# Fitting an antibody to an N-acetyltransferase domain

A glutamate on an exposed loop is the landmark of this site, ringed by serines from the starting antibody. The target is an N-acetyltransferase domain-containing protein, possibly just one domain of it, and the binder is an antibody Fv. All structures and outcomes here are computed predictions, not measurements.

Target sequence: MSTIKDNELLRQFETTTDNGLLTIEYAVQERKIFLTKLCAVENEAQENVDDFIKNVLEIAQEKKYKVVPTNTKIVSFFRKNKSYKDLLPPGIKI

Starting design: VH: EVQLVESGGGVVQPGGSLRLSCVASGFTFSDSNMNWVRQAPGKGLEWVAFVSRSGSQKYYAESVRGRFTISRDDSKNTVFLQMDSLRPEDTAIYYCAKVADFTGLTPGANVLEHWGQGTLVTVSS VL: QSALTQPASVSGSPGQSITISCTGTSSDVGGLKKVSWYRQHPGEAPKAIIFDVSKRPSGISNRFSGSKFGNTASLTISGLQAEDEADYYCAAHTRDYTLLFGGGTKVTVL

A model of the two together, with the target as the first chain:
């Protein structure tokens, strides 16, 4: 997995694995980052997807954003990895 | 009530310089990517330049690369276009445009939703 | 000069439907996955009417619809009205981090 690129023109985080490109599209409003669409090739390993989500959440934390996940795979990641739930805005329960 | 107001257009000789400004209001400027788009008289739209909300990513049309510089000052809610080495083919109305992250409450838009009224730049002898 | 090809003009009578095509002529326009459409009345700034191929911004009539097949995006205006007489532009991002507009289509209402 290559270094995470923040493509601000397309508003997506990008990384490349041996299987291809991984992207998470986002939108920003009032110090919240909405993680909306996750795209991966069909044969991408779940471990690579999880590592990508983890790294994106760490970038959001470093930038002091609260994270609003609207994609089901990212919601599932939060449910499985409760240590990240402090990134959610107050009042969001998953 | 999003407003974008361009200024700094005028008449200049070839080889001259101008600096355009676009003052924004009615939204959180620091959350928004910004663009300049131009339109020559009687012609179509031509994208000119992009600056990301962070200010760290800037992209230019090939026709202006090396001559134009986009920048932003978030403390003044203003995006700038510095235009150097101007040519007659740069004659156009220059629009400032805001990229939308949302349509209403729905995230995921990436469209030039709000445009200013434009400022005219004329490059002639 | 744009990698997005539009017809120069399209005309129709009031109440008819018309379709404006936008064809990518290069693989670097990403298969038109995120095409947008802009309408410009004379003397006015452009206004977004379609984004993400088929979605309408708030306040845009449902007479405007968008679609895509392969490398061709289409804007359809149903129930054509006099106020639809304008110039229409498609736009898409390239893989070289630029935004391209099509050459524009003048719509005339007969």
């Amino acid at each position: 997995m290559s270094t995470i690129k923040d493509n601000e023109l397309l508003r997506q985080f990008e990384t490349t694995t041996d299987n291809g490109l991984l992207t998470i599209e986002y939108a920003v409003q009032e110090r919240k980052i909405f993680l909306t669409k996750l795209c991966a090739v069909e044969n991408e390993a779940q471990e690579n997807v999880d590592d990508f989500i983890k790294n994106v959440l760490e970038i959001a934390q470093e930038k002091k954003y609260k994270v609003v996940p609207t994609n089901t795979k990212i919601v599932s990641f939060f449910r499985k990895n409760k240590s990240y739930k402090d990134l959610l805005p107050p009042g969001i329960k998953i | 009530e999003v407003q974008l107001v361009e200024s700094g257009g005028g008449v200049v000789q070839p080889g001259g310089s101008l600096r355009l400004s676009c003052v924004a209001s009615g939204f959180t400027f620091s959350d928004s990517n910004m663009n300049w788009v131009r339109q020559a008289p009687g012609k179509g739209l031509e994208w000119v330049a992009f600056v990301s909300r962070s200010g760290s990513q800037k992209y230019y049309a090939e026709s202006v690369r090396g001559r134009f510089t986009i920048s932003r000052d978030d403390s003044k809610n203003t995006v700038f276009l510095q235009m150097d080495s101007l040519r007659p083919e740069d004659t156009a109305i220059y629009y400032c445009a805001k990229v939308a992250d949302f349509t209403g409450l729905t995230p995921g838009a990436n469209v030039l939703e709000h445009w200013g009224q434009g400022t005219l730049v004329t490059v002639s002898s | 000069q744009s990698a997005l090809t539009q017809p120069a003009s399209v005309s129709g009578s009031p109440g008819q439907s018309i379709t404006i095509s936008c064809t990518g002529t290069s693989s670097d326009v990403g298969g038109l996955k995120k095409v947008s459409w802009y309408r410009q009345h004379p003397g006015e700034a452009p206004k977004a009417i379609i984004f993400d191929v088929s979605k309408r911004p708030s306040g845009i009539s449902n007479r405007f619809s968008g679609s895509k097949f392969g490398n061709t995006a289409s804007l359809t205006i149903s129930g054509l009205q006099a106020e639809d007489e304008a110039d229409y532009y498609c736009a898409a991002h390239t893989r070289d981090y630029t935004l391209l507009f099509g050459g524009g289509t003048k719509v005339t209402v007969l």

HC and LC mark the binder's heavy and light chains, numbered sequentially along each chain rather than by an antibody scheme. The landmark is target E8, which faces CDR-H2. Next to it, target L9 lies between the two chains, while CDR-H3 reaches across target R11, A27, Q29 and F34. Each step modifies the running best, initially the starting design, and is compared with it.

## Step 1: HC V99Q/D101Q

Q: After HC V99Q/D101Q, does predicted binding go down?

A: Yes, it goes down. In CDR-H3, Q99 adds a hydrogen bond to the target L9 backbone, where valine only grazed target R11. Q101 keeps the aspartate's bond to the target V28 backbone but loses its contact with A27 and, being neutral, its salt bridge with R11. HC N110 also lets go of target L9 and R11. These losses may outweigh the new bond. The starting design stays.

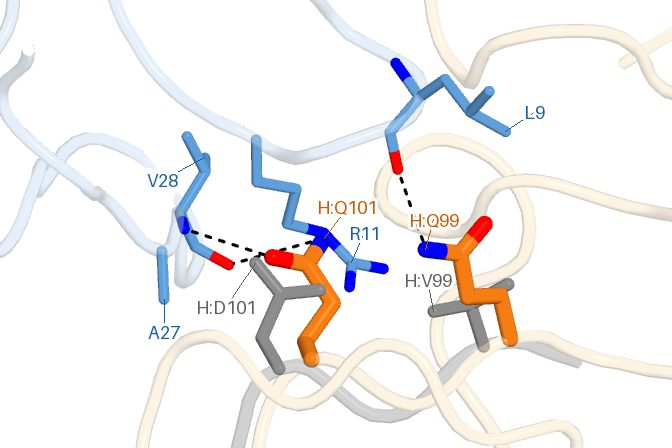
HC V99Q/D101Q near target L9, R11, A27 and V28, with old side chains gray, new ones orange and target residues blue. The close-ups each come from a single predicted structure, whose polar contacts are dashed; the description keeps to bonds found in a majority of the models.

## Step 2: HC R53V/S56Y

Q: Would HC R53V/S56Y make the binder better?

A: Probably not; it looks far worse. In CDR-H2, R53 hydrogen-bonds to target Y65 and S56 to target E8. Valine's side chain cannot form such bonds, and the bulky tyrosine finds no lasting partner. HC D31 also loses its hold on target V28 and E30. Shedding these polar contacts together plausibly explains the drop, and the pair is discarded.

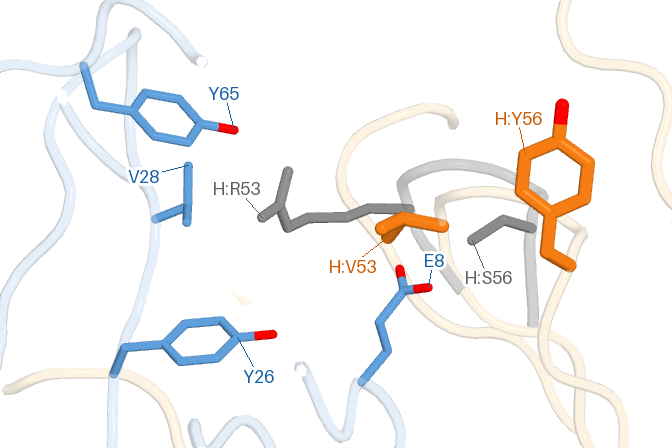
HC R53V/S56Y with target E8, Y26, V28 and Y65.

## Step 3: LC K34N/H93F

Q: Does LC K34N/H93F reduce predicted binding?

A: No, it increases it. N34 in CDR-L1 gives up the lysine's salt bridge with target E25. In CDR-L3, histidine touched target L9 and L10, whereas F93 rests against L9, a natural partner for a nonpolar ring. HC G108 gains a backbone hydrogen bond to target R11 and HC N110 bonds to the target L10 backbone, although HC D101 loses its salt bridge. The loops may simply sit better overall. Both substitutions enter the running best.

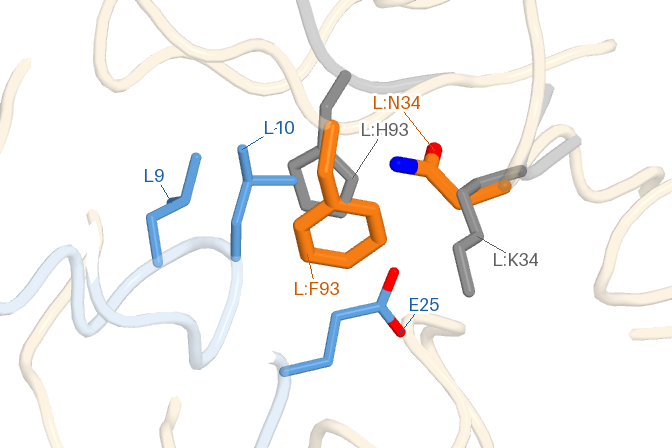
LC K34N/H93F with target L9, L10 and E25.

## Step 4: HC F50L/LC Y97K

Q: What is the predicted consequence of HC F50L/LC Y97K for target engagement?

A: Probably much weaker engagement. L50 in CDR-H2 still meets target L9, though with a smaller side chain. In CDR-L3, a tyrosine lying against target N7 becomes a lysine close to target K5. Repulsion between the positive charges is a reasonable suspect, as is the loss of either aromatic ring. Neither change is kept.

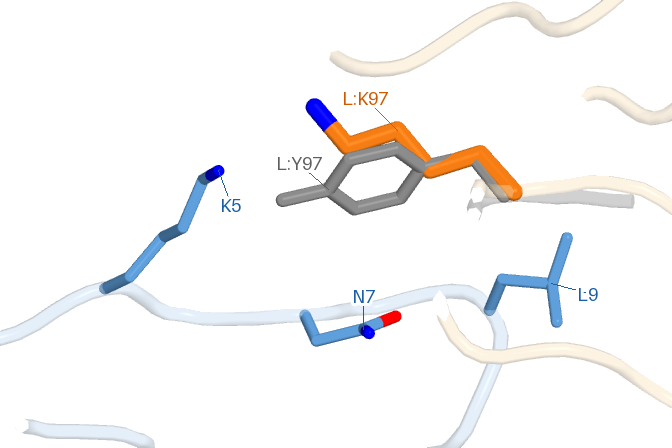
LC Y97K with target K5, N7 and L9.

## Step 5: HC F50Y/LC T94F

Q: Does HC F50Y/LC T94F help or hurt?

A: It hurts predicted binding badly. Y50 preserves the contact with target L9 and adds a hydrogen bond to its backbone. F94 in CDR-L3, like the threonine before it, only skims the target loop. HC N110 loses its bond to target L10, but other contacts appear, so the contacts do not explain so large a fall. The running best is unchanged.

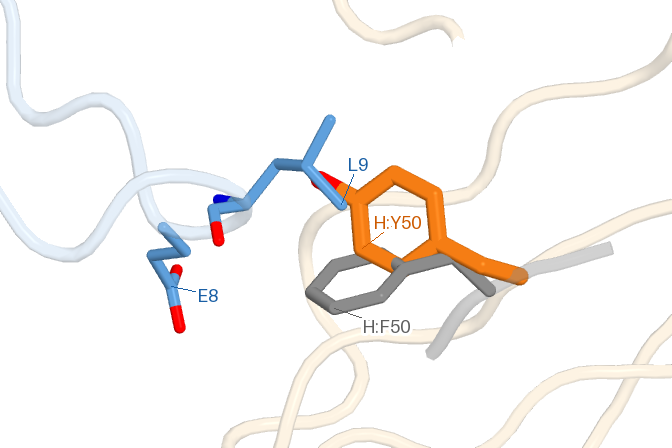
HC F50Y with target E8 and L9.

## Step 6: HC R53N/F102L

Q: With HC R53N/F102L, does predicted binding fall?

A: No, it rises instead. N53 only brushes target V28 and Y65, which the arginine engaged directly. L102 in CDR-H3 covers target A27, Q29 and F34 just as phenylalanine did, and HC D31 gains contact with target Q29. A flexible leucine may fit this largely nonpolar patch more comfortably, though the contacts offer no clear reason for the gain. Both substitutions are carried forward.

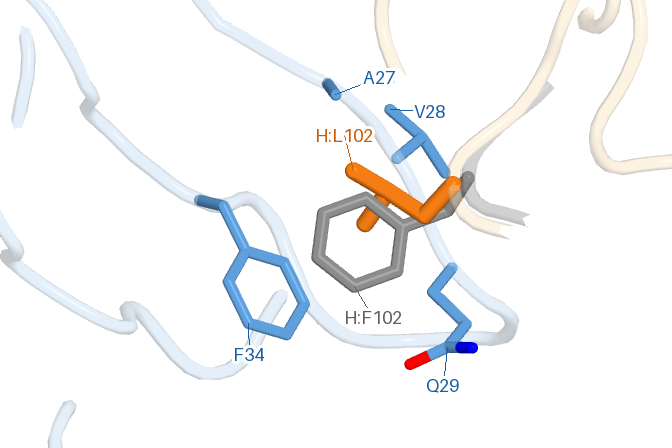
HC F102L with target A27, V28, Q29 and F34.

## Step 7: HC S52N/LC Y97G

Q: Would HC S52N/LC Y97G improve the binder?

A: Probably not; it looks much worse, and the complex can no longer be modelled reliably. S52 nestles against target E8 and hydrogen-bonds to it, so a longer asparagine may not fit. Glycine removes the ring that LC Y97 lays against target N7 and could loosen CDR-L3. Either might be responsible, and both are dropped.

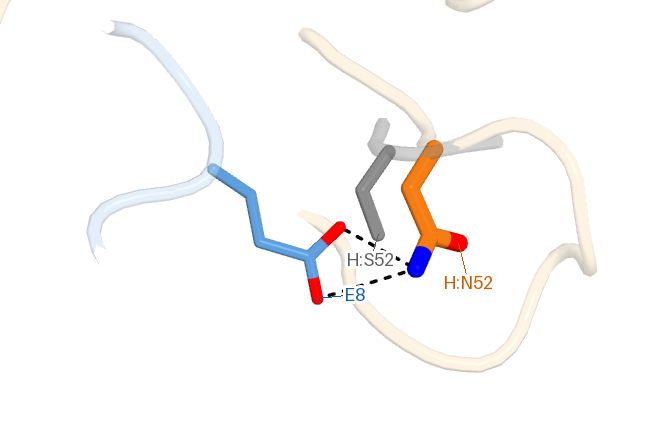
HC S52N with target E8.

## Step 8: HC S56I/L102F

Q: Does HC S56I/L102F weaken predicted binding?

A: Yes, it weakens it. Isoleucine has no hydroxyl to continue the serine's hydrogen bond to target E8. The restored F102 touches target Q29 and F34 but misses A27. Together with steps 2 and 6, this suggests a preference for serine at HC 56 and leucine at HC 102, although neither is tested alone. The step 6 design remains the running best.

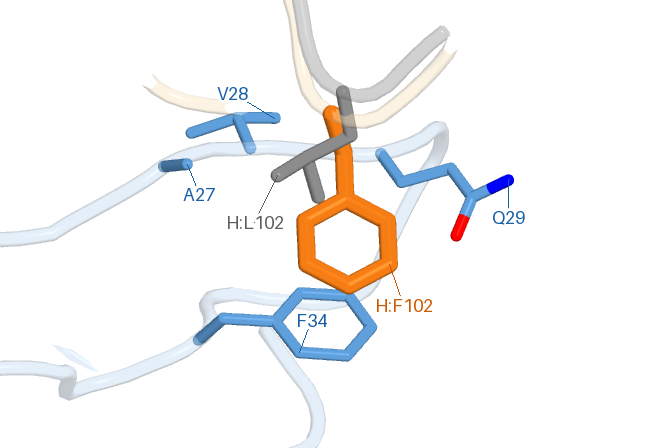
HC L102F with target A27, V28, Q29 and F34.

## Step 9: HC S54Y/V99Q

Q: What should HC S54Y/V99Q do to target engagement?

A: Probably strengthen it. Y54 in CDR-H2 trades the serine's bond to target E8 for contact with target V28, R31 and Y65, plus a hydrogen bond to the R31 backbone. Tyrosine suits such a mixed surface, offering both a broad ring and a polar tip. HC N53 now engages target V28 and Y65 too.

Q99 again bonds to the target L9 backbone. Its presence here shows that it can belong to an improved design, so the step 1 loss may have come from D101Q. Both substitutions join the running best.

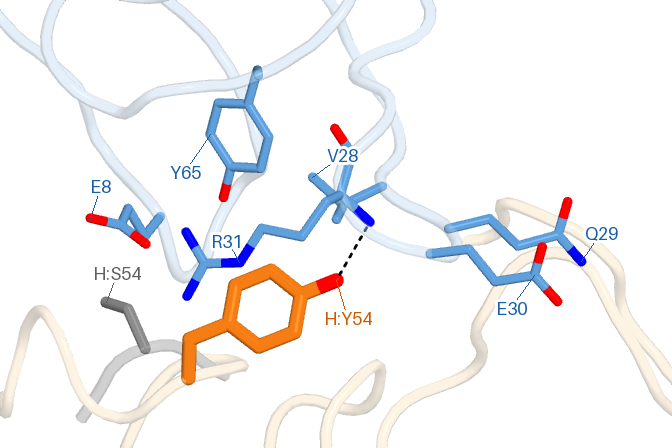
HC S54Y with target E8, V28, Q29, E30, R31 and Y65.

## Step 10: HC G108Q/LC T98I

Q: Is HC G108Q/LC T98I a help or a hindrance?

A: A hindrance, by prediction. Q108 in CDR-H3 reaches target T36 with a hydrogen bond, but the glycine's backbone bond to target R11 disappears, as does the bond from HC N110 to target L10. Glycine may permit a loop shape that glutamine resists. I98 in CDR-L3 stays at the fringe of target L9, as threonine did. Neither is retained.

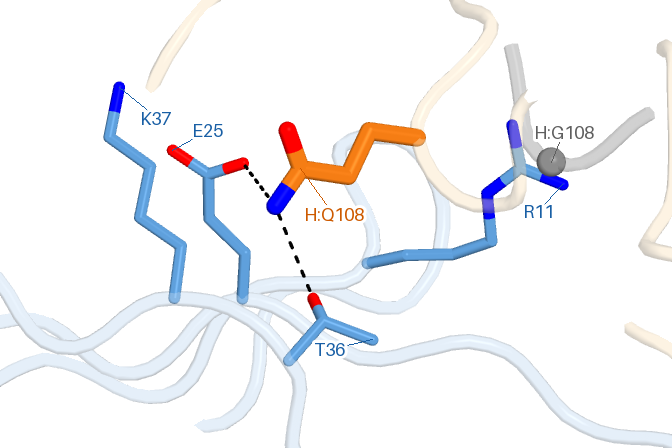
HC G108Q with target R11, E25, T36 and K37.

## Step 11: HC F50Y/T103Y

Q: After HC F50Y/T103Y, does modelled binding decline?

A: Yes, sharply, and no trustworthy bound arrangement emerges. F50 sits against target E8 and L9, while T103 in CDR-H3 hardly reaches target Q29. Both designs containing F50Y fare very poorly, hinting that an added hydroxyl is unwelcome here, though the second tyrosine could also contribute. The running best stands.

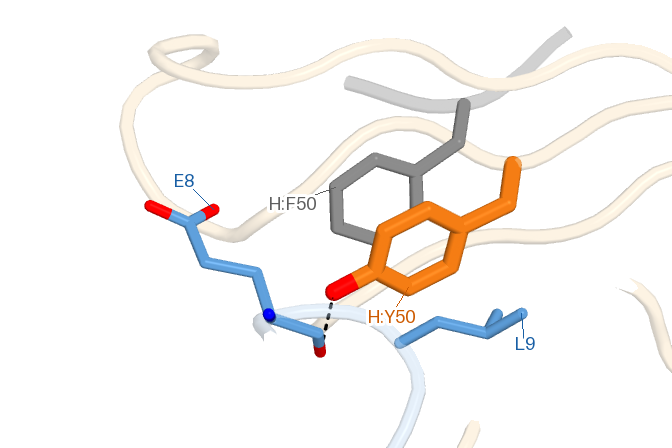
HC F50Y with target E8 and L9.

## Step 12: LC R95S/T98V

Q: Would LC R95S/T98V give a better binder?

A: Probably not; it looks worse. In the running best, R95 of CDR-L3 lies along target E14 and L21 and forms a salt bridge with E14. Serine has neither the reach nor the charge for that. V98 remains marginal to target L9, so the missing arginine is the more visible explanation. The pair is set aside.

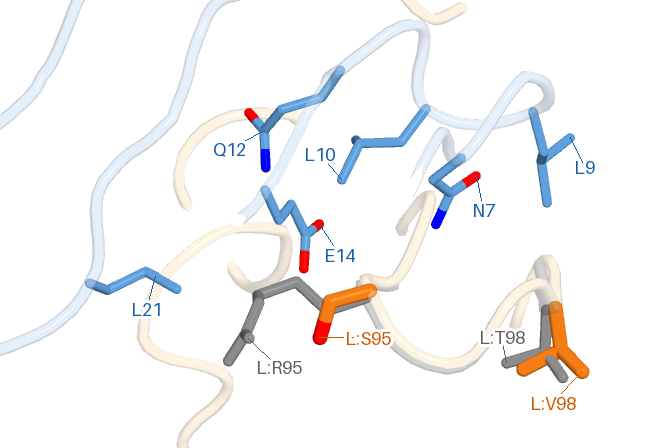
LC R95S/T98V with target N7, L9, L10, Q12, E14 and L21.

## Step 13: LC T98V/L99F

Q: Does LC T98V/L99F lower predicted binding?

A: Yes, greatly, leaving the binder's placement uncertain. Both original CDR-L3 residues only graze target L9, so direct contacts explain little. Valine removes a hydroxyl and phenylalanine adds bulk, which might disturb the loop or its fit against the heavy chain. Neither goes forward.

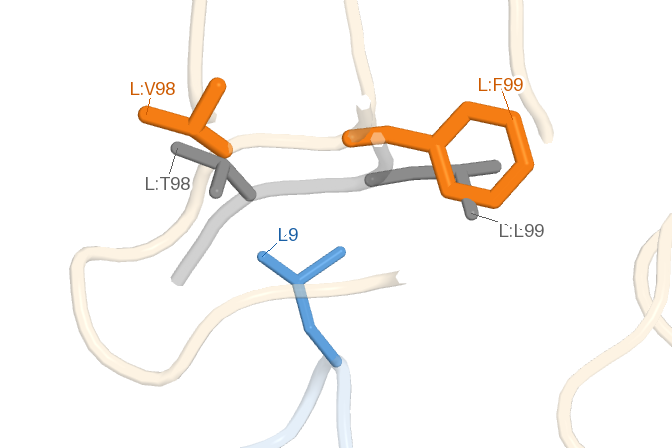
LC T98V/L99F with target L9.

## Step 14: HC N110F/LC Y97S

Q: What does HC N110F/LC Y97S predict for target engagement?

A: Probably far weaker engagement. N110 in CDR-H3 hydrogen-bonds to target R11 and the L10 backbone, which a phenylalanine side chain cannot do. S97 loses the tyrosine's contact with target N7, and LC T94 and R95 lose contacts with target N7 and E14, respectively. Both chains appear to loosen their grip, and the substitutions are rejected.

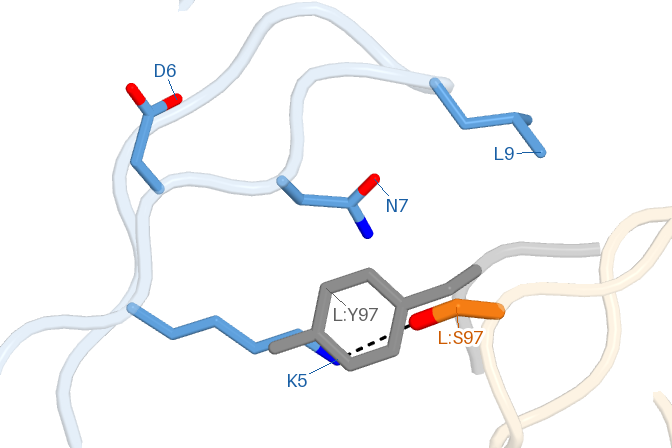
LC Y97S with target K5, D6, N7 and L9.

## Step 15: HC L102A/LC T94L

Q: Does HC L102A/LC T94L help or hurt?

A: It hurts predicted binding. Alanine seems too short to cover target A27, Q29 and F34 as leucine does. L94 loses the backbone hydrogen bond that T94 makes to target N7, although LC R95 picks one up. The salt bridge between LC K33 and target E25 also goes. The running best is kept.

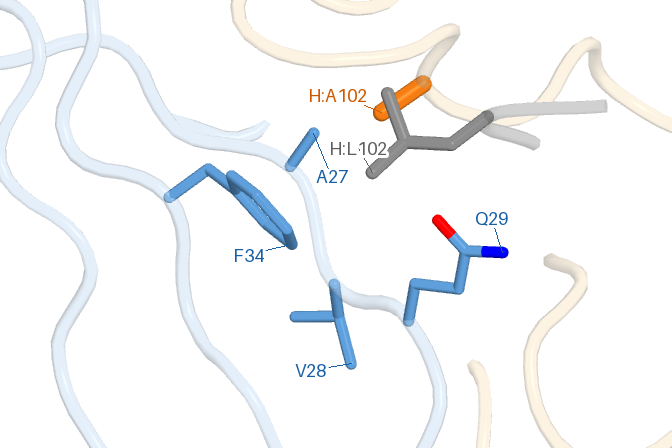
HC L102A with target A27, V28, Q29 and F34.

## The resulting design

The best design overall comes from step 9 and carries HC R53N/S54Y/V99Q/F102L and LC K34N/H93F. It is predicted to bind far better than the start, with a confidently modelled interface.

Final design: VH: EVQLVESGGGVVQPGGSLRLSCVASGFTFSDSNMNWVRQAPGKGLEWVAFVSNYGSQKYYAESVRGRFTISRDDSKNTVFLQMDSLRPEDTAIYYCAKQADLTGLTPGANVLEHWGQGTLVTVSS VL: QSALTQPASVSGSPGQSITISCTGTSSDVGGLKNVSWYRQHPGEAPKAIIFDVSKRPSGISNRFSGSKFGNTASLTISGLQAEDEADYYCAAFTRDYTLLFGGGTKVTVL

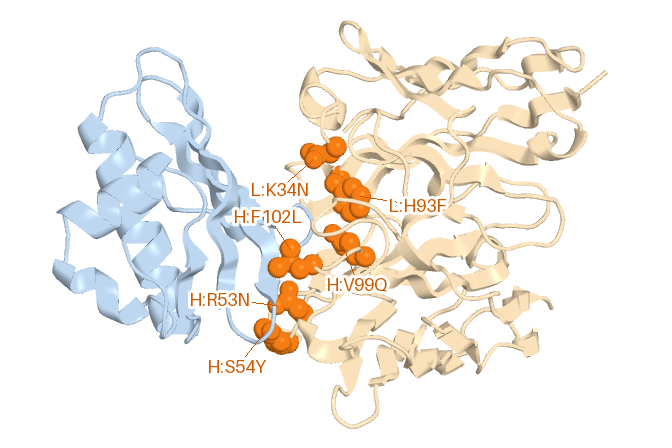
The whole final complex, with the target pale blue, the binder pale orange and side chains that differ from the start as orange spheres.

## What this target wants

Because substitutions come in pairs, preferences at single positions are inferences. Around target E8, the predictions favor small hydrogen-bonding serines at HC 52 and 56. Around target L9, they favor phenylalanines at HC 50 and LC 93, with HC Q99 bonding to the target backbone. Target L10 and R11 are held by HC N110, with backbone bonds to R11 from HC A100, G108 and A109.

Farther out, the predictions favor HC N53 and Y54 against target V28 and Y65, and a medium-sized nonpolar side chain, leucine, at HC 102 over target A27, Q29 and F34. On the light chain, they favor the Y97 ring beside target N7 and positive charges at R95 and K33 facing target E14 and E25.

They disfavor larger residues at HC 52, 56 and 108, tyrosine or leucine at HC 50, and a nonpolar replacement for HC N110. Every design replacing LC Y97 fares far worse, including the one that sets a lysine near target K5. Even lightly contacting LC T94, T98 and L99 look best left alone, since no design with more hydrophobic side chains there improves predicted binding.